A phenylalanine on one of the target's helices sits at the centre of this site, between a hydrophobic stretch of β-sheet and a rim rich in lysine and arginine. The target is the protein component of ribonuclease P from Flavobacteriaceae, and the binder is an 87-residue minibinder. Every structure and effect described here comes from computational prediction, with no binding measured.

Target sequence: MKNRFNKTEKLKSKTLIASLFSEGQSVSAYPLRLVYLKIPLSERSQLKVGVSVPKRHFKKAVDRNHIKRLLREGYRLNKVAYFNNIETSYAFMILYIGKKGTTFDEIHTKTQRLFEAFLKKTAP

Starting design: MSRELSEEEKEKIAEAIKEALEEEGLPYTAGPDMIYVDPPNEMMFRITEDSVWILVFLEDGGFDAEVIEADSSKSAEIYKEIIRAYR

Predicted complex (target, then binder):
Amino acid sequence: MKNRFNKTEKLKSKTLIASLFSEGQSVSAYPLRLVYLKIPLSERSQLKVGVSVPKRHFKKAVDRNHIKRLLREGYRLNKVAYFNNIETSYAFMILYIGKKGTTFDEIHTKTQRLFEAFLKKTAP
Amino acid sequence: MSRELSEEEKEKIAEAIKEALEEEGLPYTAGPDMIYVDPPNEMMFRITEDSVWILVFLEDGGFDAEVIEADSSKSAEIYKEIIRAYR
């Protein structure tokens, strides 16, 4: 697993996104929430990842896009440390649930807590 | 200390969401803990033990999502606010 956020890692399927919300589970590390769903294996284990920032609290697109970039960077920089040995495929949606702006340091730290919570909840 | 919502509390939340959708003139199909709003304002609401999950399908093929604390004391106004933000 590399640190890049490849095209094949992006959560884009409408059907999969709908299933994620209807059947998925979640963990939280405020101001982040991870919604996740186990998905069938392909030739190899993989993650399908999307990010979201609510329009309700962030009216300007530039502000939402800035936070989305931070969420993607948090995932990209931490995925190898946490998911290198993952044996099942998942759909992930990383949600910003804070009401105010954030920093790279906060997102990076809370992404680590978020992924720790995920691994604990999904441990066999 | 978190607690699970009772079935009565979940029903009150579902009623508030439906009221908001009706006031916004949006057709929907409701199940026990899922509410689906038809295109072109396609949305899903899911009521879980501690939260309400909102998924919005955008016209460009993207999506937005929000998760809020489940609170059966909140009126339809919070859900109208969320619906209006994505219209």

That phenylalanine is F21. The starting binder lays its sheet over it and the neighbouring target residues I17 and A18, while its second helix meets the target's loop at K55 and R56. Each candidate is built from and compared with the template, the best design so far.

The first candidate carries S72E, and predicted affinity is essentially unchanged. Neither serine nor glutamate in this binder loop keeps steady contact with the target. Elsewhere, binder E66 gains a hydrogen bond to target H57 while binder E81 loses its salt bridge to target R56. The edit is not kept.

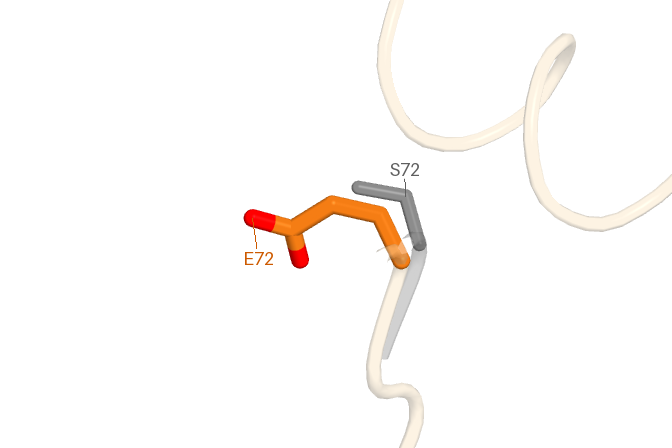
S72E, with no target residue close enough to draw; in all close-ups the old side chain is gray, the new one orange and target residues blue. In every panel, a dashed line is a polar contact in that particular model; the text counts only contacts that most of the models share.

L55T with I68M gives a predicted loss. Leucine 55, on the binder's third strand, covers target I17 and F21, whereas the shorter, more polar threonine reaches only F21. Methionine 68 gives up the isoleucine's faint contact with target R56, and binder A65 loses its backbone hydrogen bond to target S52. Thinner hydrophobic cover is a plausible cause, though the edits are not separated.

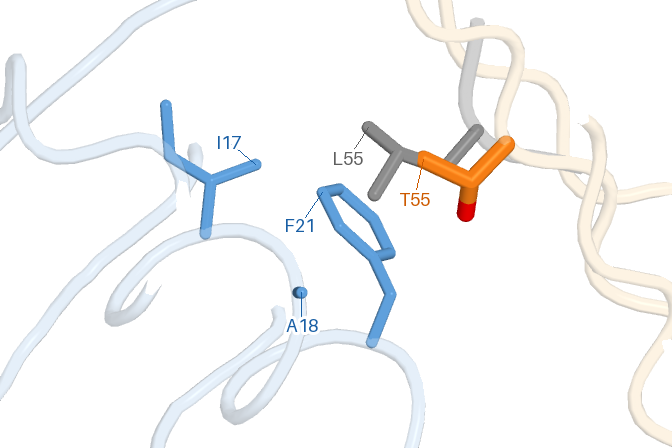
L55T beside target I17, A18 and F21.

I78V, in the binder's second helix, makes no real difference to predicted affinity. The isoleucine only grazes target R56 and the smaller valine has no lasting contact, so there seems to be little to lose. The starting design remains the template.

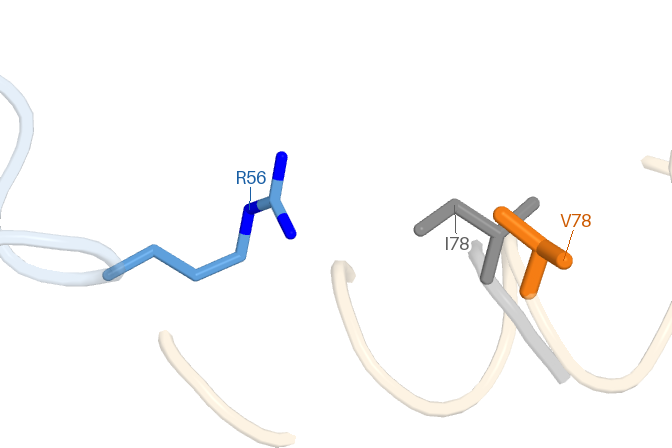
I78V beside target R56.

Combining F63Y and S72E brings a predicted gain. On the binder's fourth strand, tyrosine rests against target I17 and M93 just as phenylalanine does, and E72 again has no steady partner. Since S72E alone is neutral, the tyrosine is the likelier source, although the contacts do not show what its hydroxyl adds. Both edits enter the template.

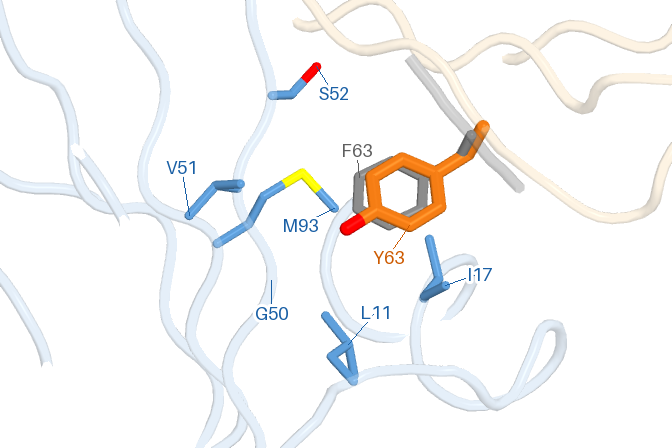
F63Y among target L11, I17, G50, V51, S52 and M93.

With E66P, predicted affinity is much lower. The glutamate, also on the fourth strand, lies against target P54 and forms a salt bridge with target R56. Proline keeps only the P54 contact, and binder A85 loses touch with R56 too. Besides removing the charge, proline lacks an amide hydrogen and restricts the backbone, which probably suits this strand poorly.

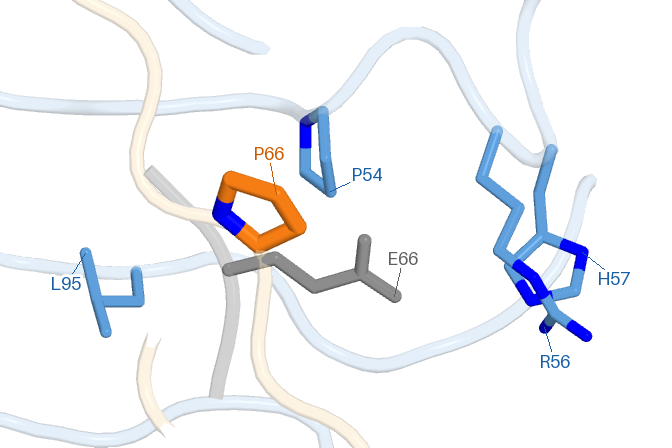
E66P near target P54, R56, H57 and L95.

D50E and D64T together leave predicted affinity about level. In the binder loop at position 50, glutamate preserves the aspartate's salt bridge to target R33, suggesting that either acid can reach. Position 64 only skims the target around S52 to K55, with either side chain. Neither edit is carried forward.

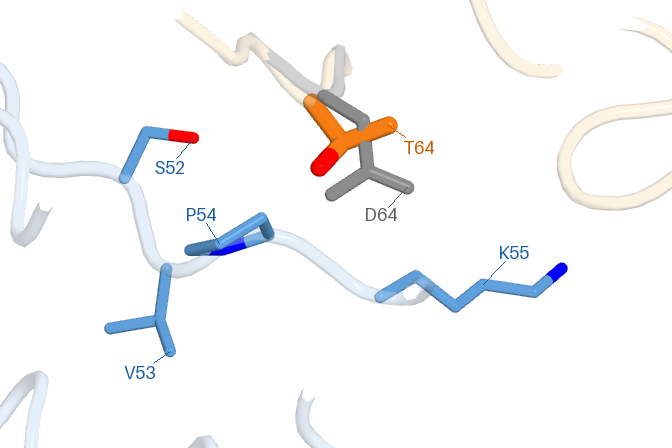
D64T alongside target S52, V53, P54 and K55.

The pair R46E and I54T produces a large predicted loss. In the template, R46 extends from the binder's second strand to hydrogen-bond with the backbone of target F21 and G24, while binder I54 just brushes F21. The candidate cannot be placed reliably on the target, so its contacts are unknown. Glutamate cannot donate those bonds and may be repelled by target E23, but the threonine could also disturb the binder's sheet.

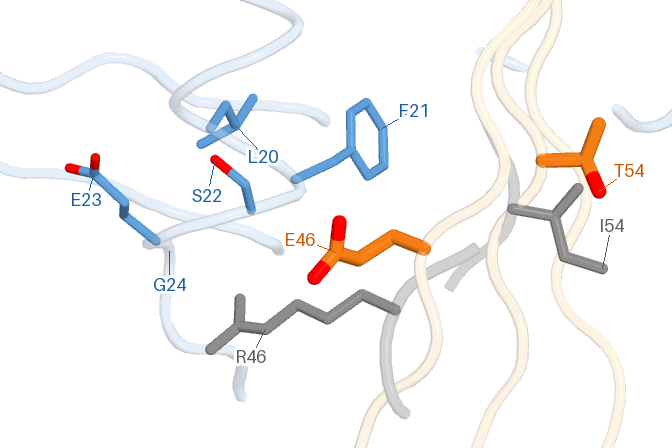
R46E, made together with I54T, and target residues L20 to G24.

For R46K, the prediction shows no appreciable change. Lysine replaces the arginine's bonds with one to the backbone of target S22, and binder M44 gains contact with target F21. A positively charged donor seems sufficient at the end of this target helix, where backbone carbonyls are exposed. The template keeps its arginine.

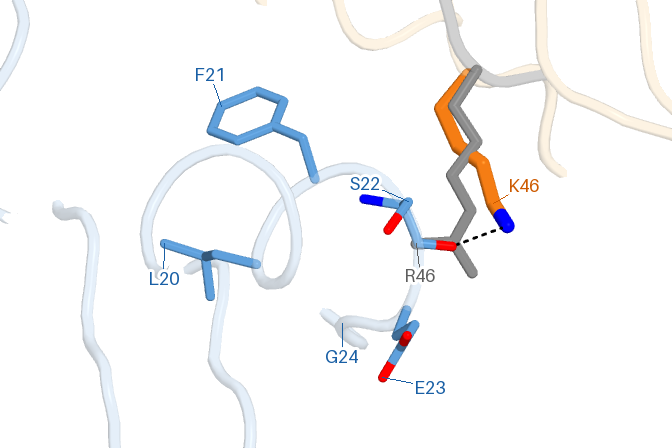
R46K facing target residues L20 to G24.

Predicted affinity is lower with W53H and D64A. The tryptophan, on the binder's third strand, spreads across target F21, G24, Q25, S26 and V35. Histidine retains only F21 from that patch, adding a hydrogen bond to target R33, and alanine 64 has just a glancing contact with target S52. The smaller ring may leave too much surface uncovered, though the alanine could contribute.

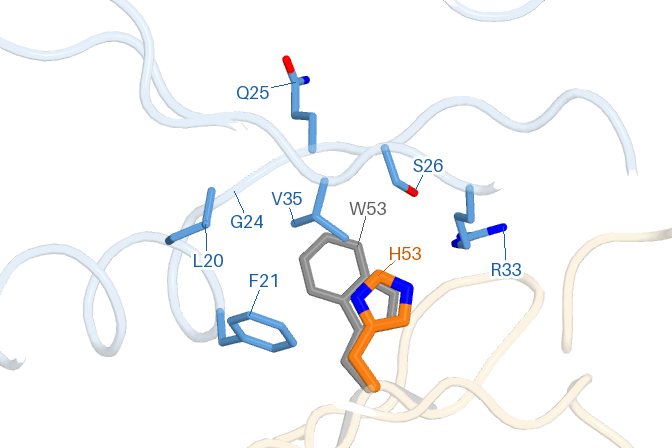
W53H with target L20, F21, G24, Q25, S26, R33 and V35.

A85I raises predicted affinity. From the binder's second helix, alanine touches only target R56, while isoleucine meets both K55 and R56. These charged residues have long hydrocarbon stems, which a larger nonpolar side chain can lie along. Salt bridges also appear from binder D64, E69 and E72 to target K55, R33 and R56 respectively, suggesting a closer fit along the basic rim. This candidate becomes the template.

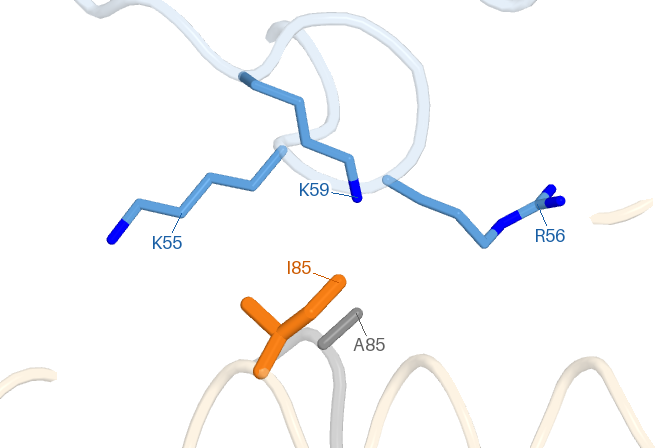
A85I near target K55, R56 and K59.

A large predicted loss follows from W53F with A65I. Phenylalanine 53 keeps target F21 and V35 and picks up R33 and L95, but abandons G24 to S26. Isoleucine 65, on the fourth strand, retains the alanine's contacts with target F21 and S52 and adds M93 and L95. Meanwhile, binder E66 loses its salt bridge to target R56. The extra bulk may shift the sheet out of position, but either edit could be responsible.

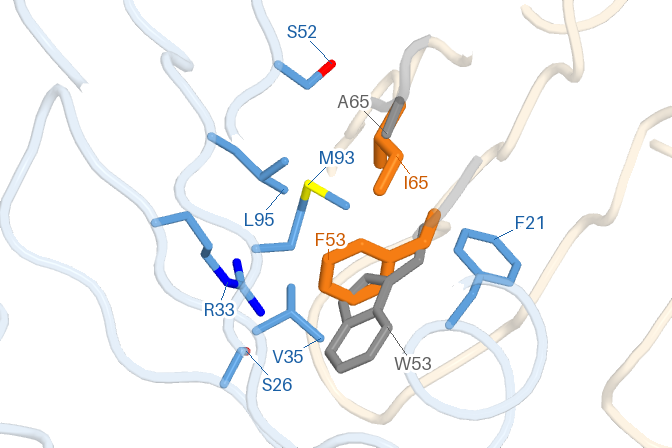
W53F and A65I among target F21, S26, R33, V35, S52, M93 and L95.

Y63L paired with I78Y sends predicted affinity far lower. Leucine still reaches target I17 and M93, though without a flat ring. Isoleucine 78 leans on target R56 in this template, whereas tyrosine hardly meets it. The salt bridges that arrived with A85I disappear, hinting at a wider change in fit that cannot be assigned to one edit.

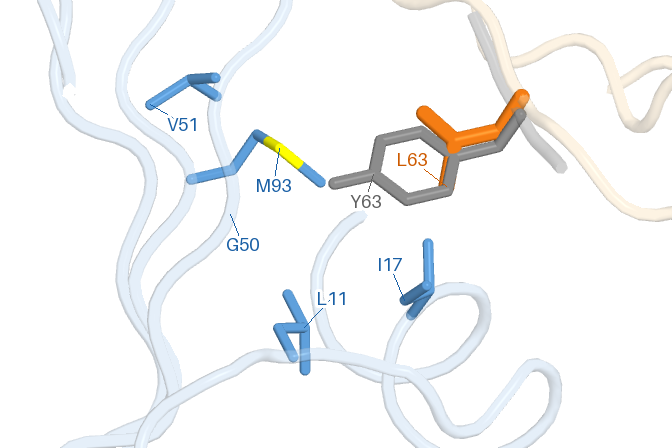
Y63L among target L11, I17, G50, V51 and M93.

On its own, Y63P is a predicted loss. Proline stays in contact with target I17 but falls short of M93, and binder F57 loses its contact with I17. Reduced cover of this hydrophobic patch and a constrained strand backbone are both reasonable explanations.

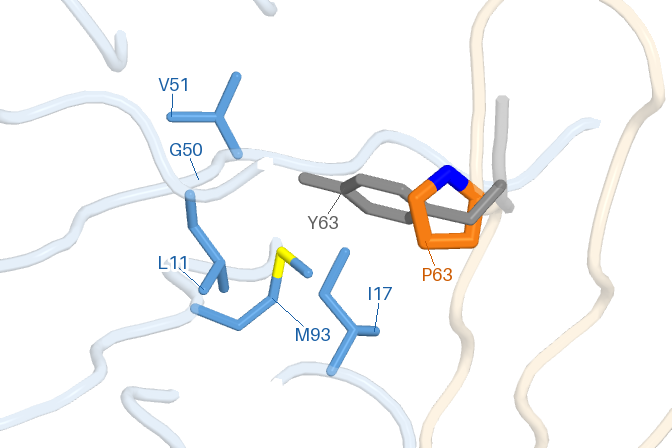
Y63P among target L11, I17, G50, V51 and M93.

The single edit W53L lowers predicted affinity. Of the tryptophan's partners, leucine retains only target F21, and binder V67 and E69 lose their contacts with target L95 and R33 respectively. Read alongside the histidine and phenylalanine candidates, this suggests that the position needs the breadth of the indole ring and that hydrophobicity alone is not enough.

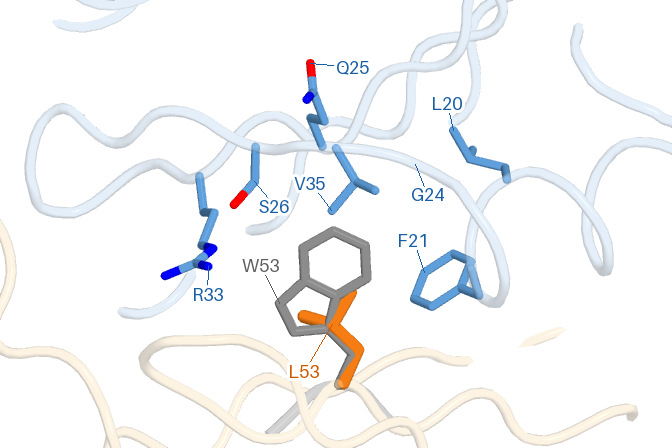
W53L with target L20, F21, G24, Q25, S26, R33 and V35.

Making L55K and Y86H together results in a steep predicted loss. In the template, binder L55 sits on target I17 and F21, and binder Y86, near the end of the second helix, rests against target K55. No dependable arrangement of the complex emerges for the candidate. Burying a charge against hydrophobic residues is a likely problem, although the histidine's share is unknown.

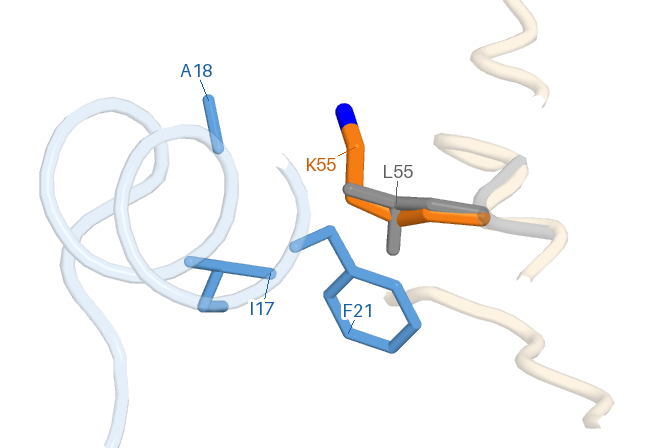
The binder's L55K edit beside target I17, A18 and F21.

Y63W with D64S comes out lower in predicted affinity. Tryptophan keeps target I17 and M93 and extends to G50, V51, S52 and L95, while serine gives up the aspartate's salt bridge to target K55. Binder A65 also loses contact with target F21. Crowding by the larger ring, the missing charge, or both may outweigh the added contact.

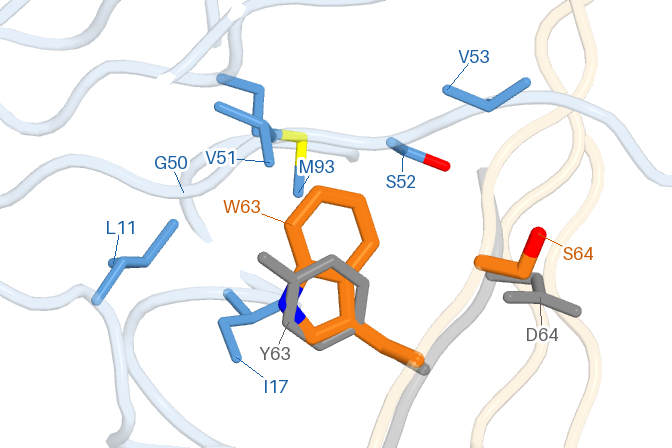
Y63W and D64S with target L11, I17, G50 to V53 and M93.

S2Y and A65E amount to a large predicted loss. Position 2, near the binder's N-terminus, has no steady target contact before or after. Glutamate 65 hydrogen-bonds to target S52, but places a carboxylate against target F21 and L95. Binder S51 and V67 lose contact with target R33, and binder E66 loses its salt bridge to target R56. Position 65 is the likelier cause, and its isoleucine and glutamate candidates both suggest that room there is limited.

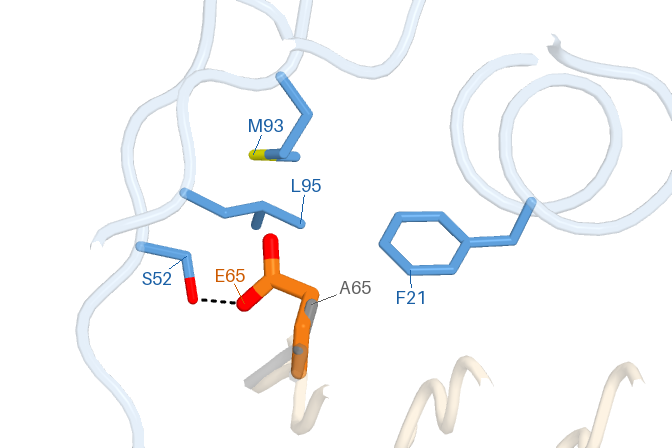
A65E among target F21, S52, M93 and L95.

With D50Q and I68W, the result is a predicted loss. Neutral glutamine gives up the salt bridge to target R33 that both aspartate and glutamate make. Tryptophan 68, on the fourth strand, lies more fully against target R56 than isoleucine does, but binder I82 loses that residue and binder E72 loses a salt bridge to target K99. The lost charge and the bulky ring may each play a part.

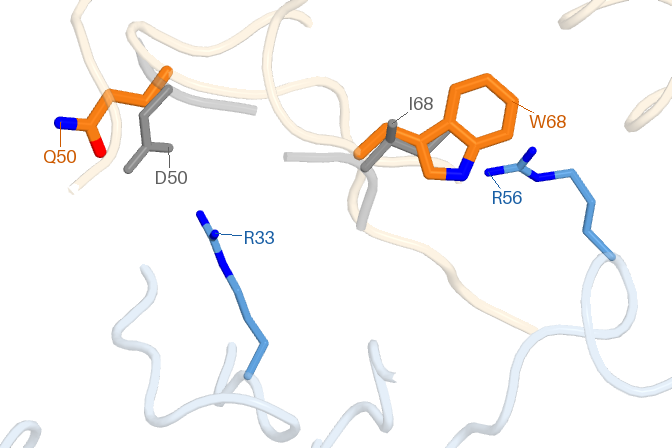
I68W and D50Q with target R33 and R56.

The best design overall is the template carrying F63Y, S72E and A85I. Its predicted affinity is higher than that of the starting design, and its interface is modelled with confidence.

Final design: MSRELSEEEKEKIAEAIKEALEEEGLPYTAGPDMIYVDPPNEMMFRITEDSVWILVFLEDGGYDAEVIEADESKSAEIYKEIIRIYR

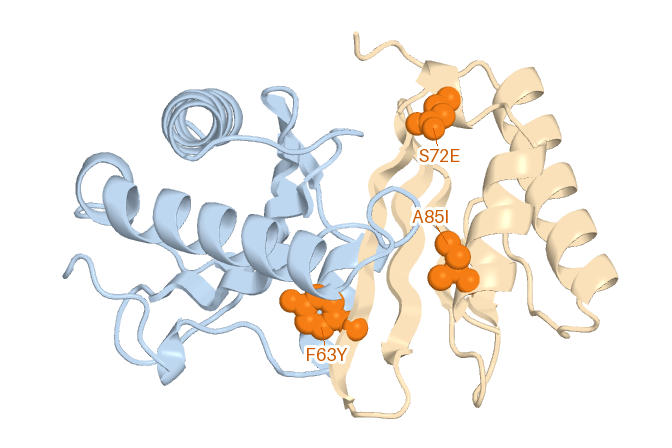
The final complex, with the target pale blue, the binder pale orange and the side chains that differ from the start as orange spheres.

Against this target, the predictions favor a closely fitted hydrophobic centre over I17, F21 and M93. On the binder, that means tryptophan at 53 for breadth, leucine at 55, tyrosine at 63 and a small alanine at 65, whose backbone bonds to target S52. The evidence is most direct for 53 and 63, since 55 and 65 change only in paired edits. Binder position 46 appears to need a positive hydrogen-bond donor, either arginine or lysine, for the end of the target's helix.

Around the basic rim, the predictions favor isoleucine at binder position 85 against target K55 and R56, glutamate at 66 facing R56, and an acid at 50 facing R33. Binder D64, E69 and E72 add salt bridges in the final model, though their separate value is not established. They disfavor proline at 63 or 66, smaller side chains at 53, polar or charged ones at 55, and extra bulk at 65. Touching more of the target does not by itself bring a predicted gain, and several candidates with bulkier side chains lose contacts elsewhere.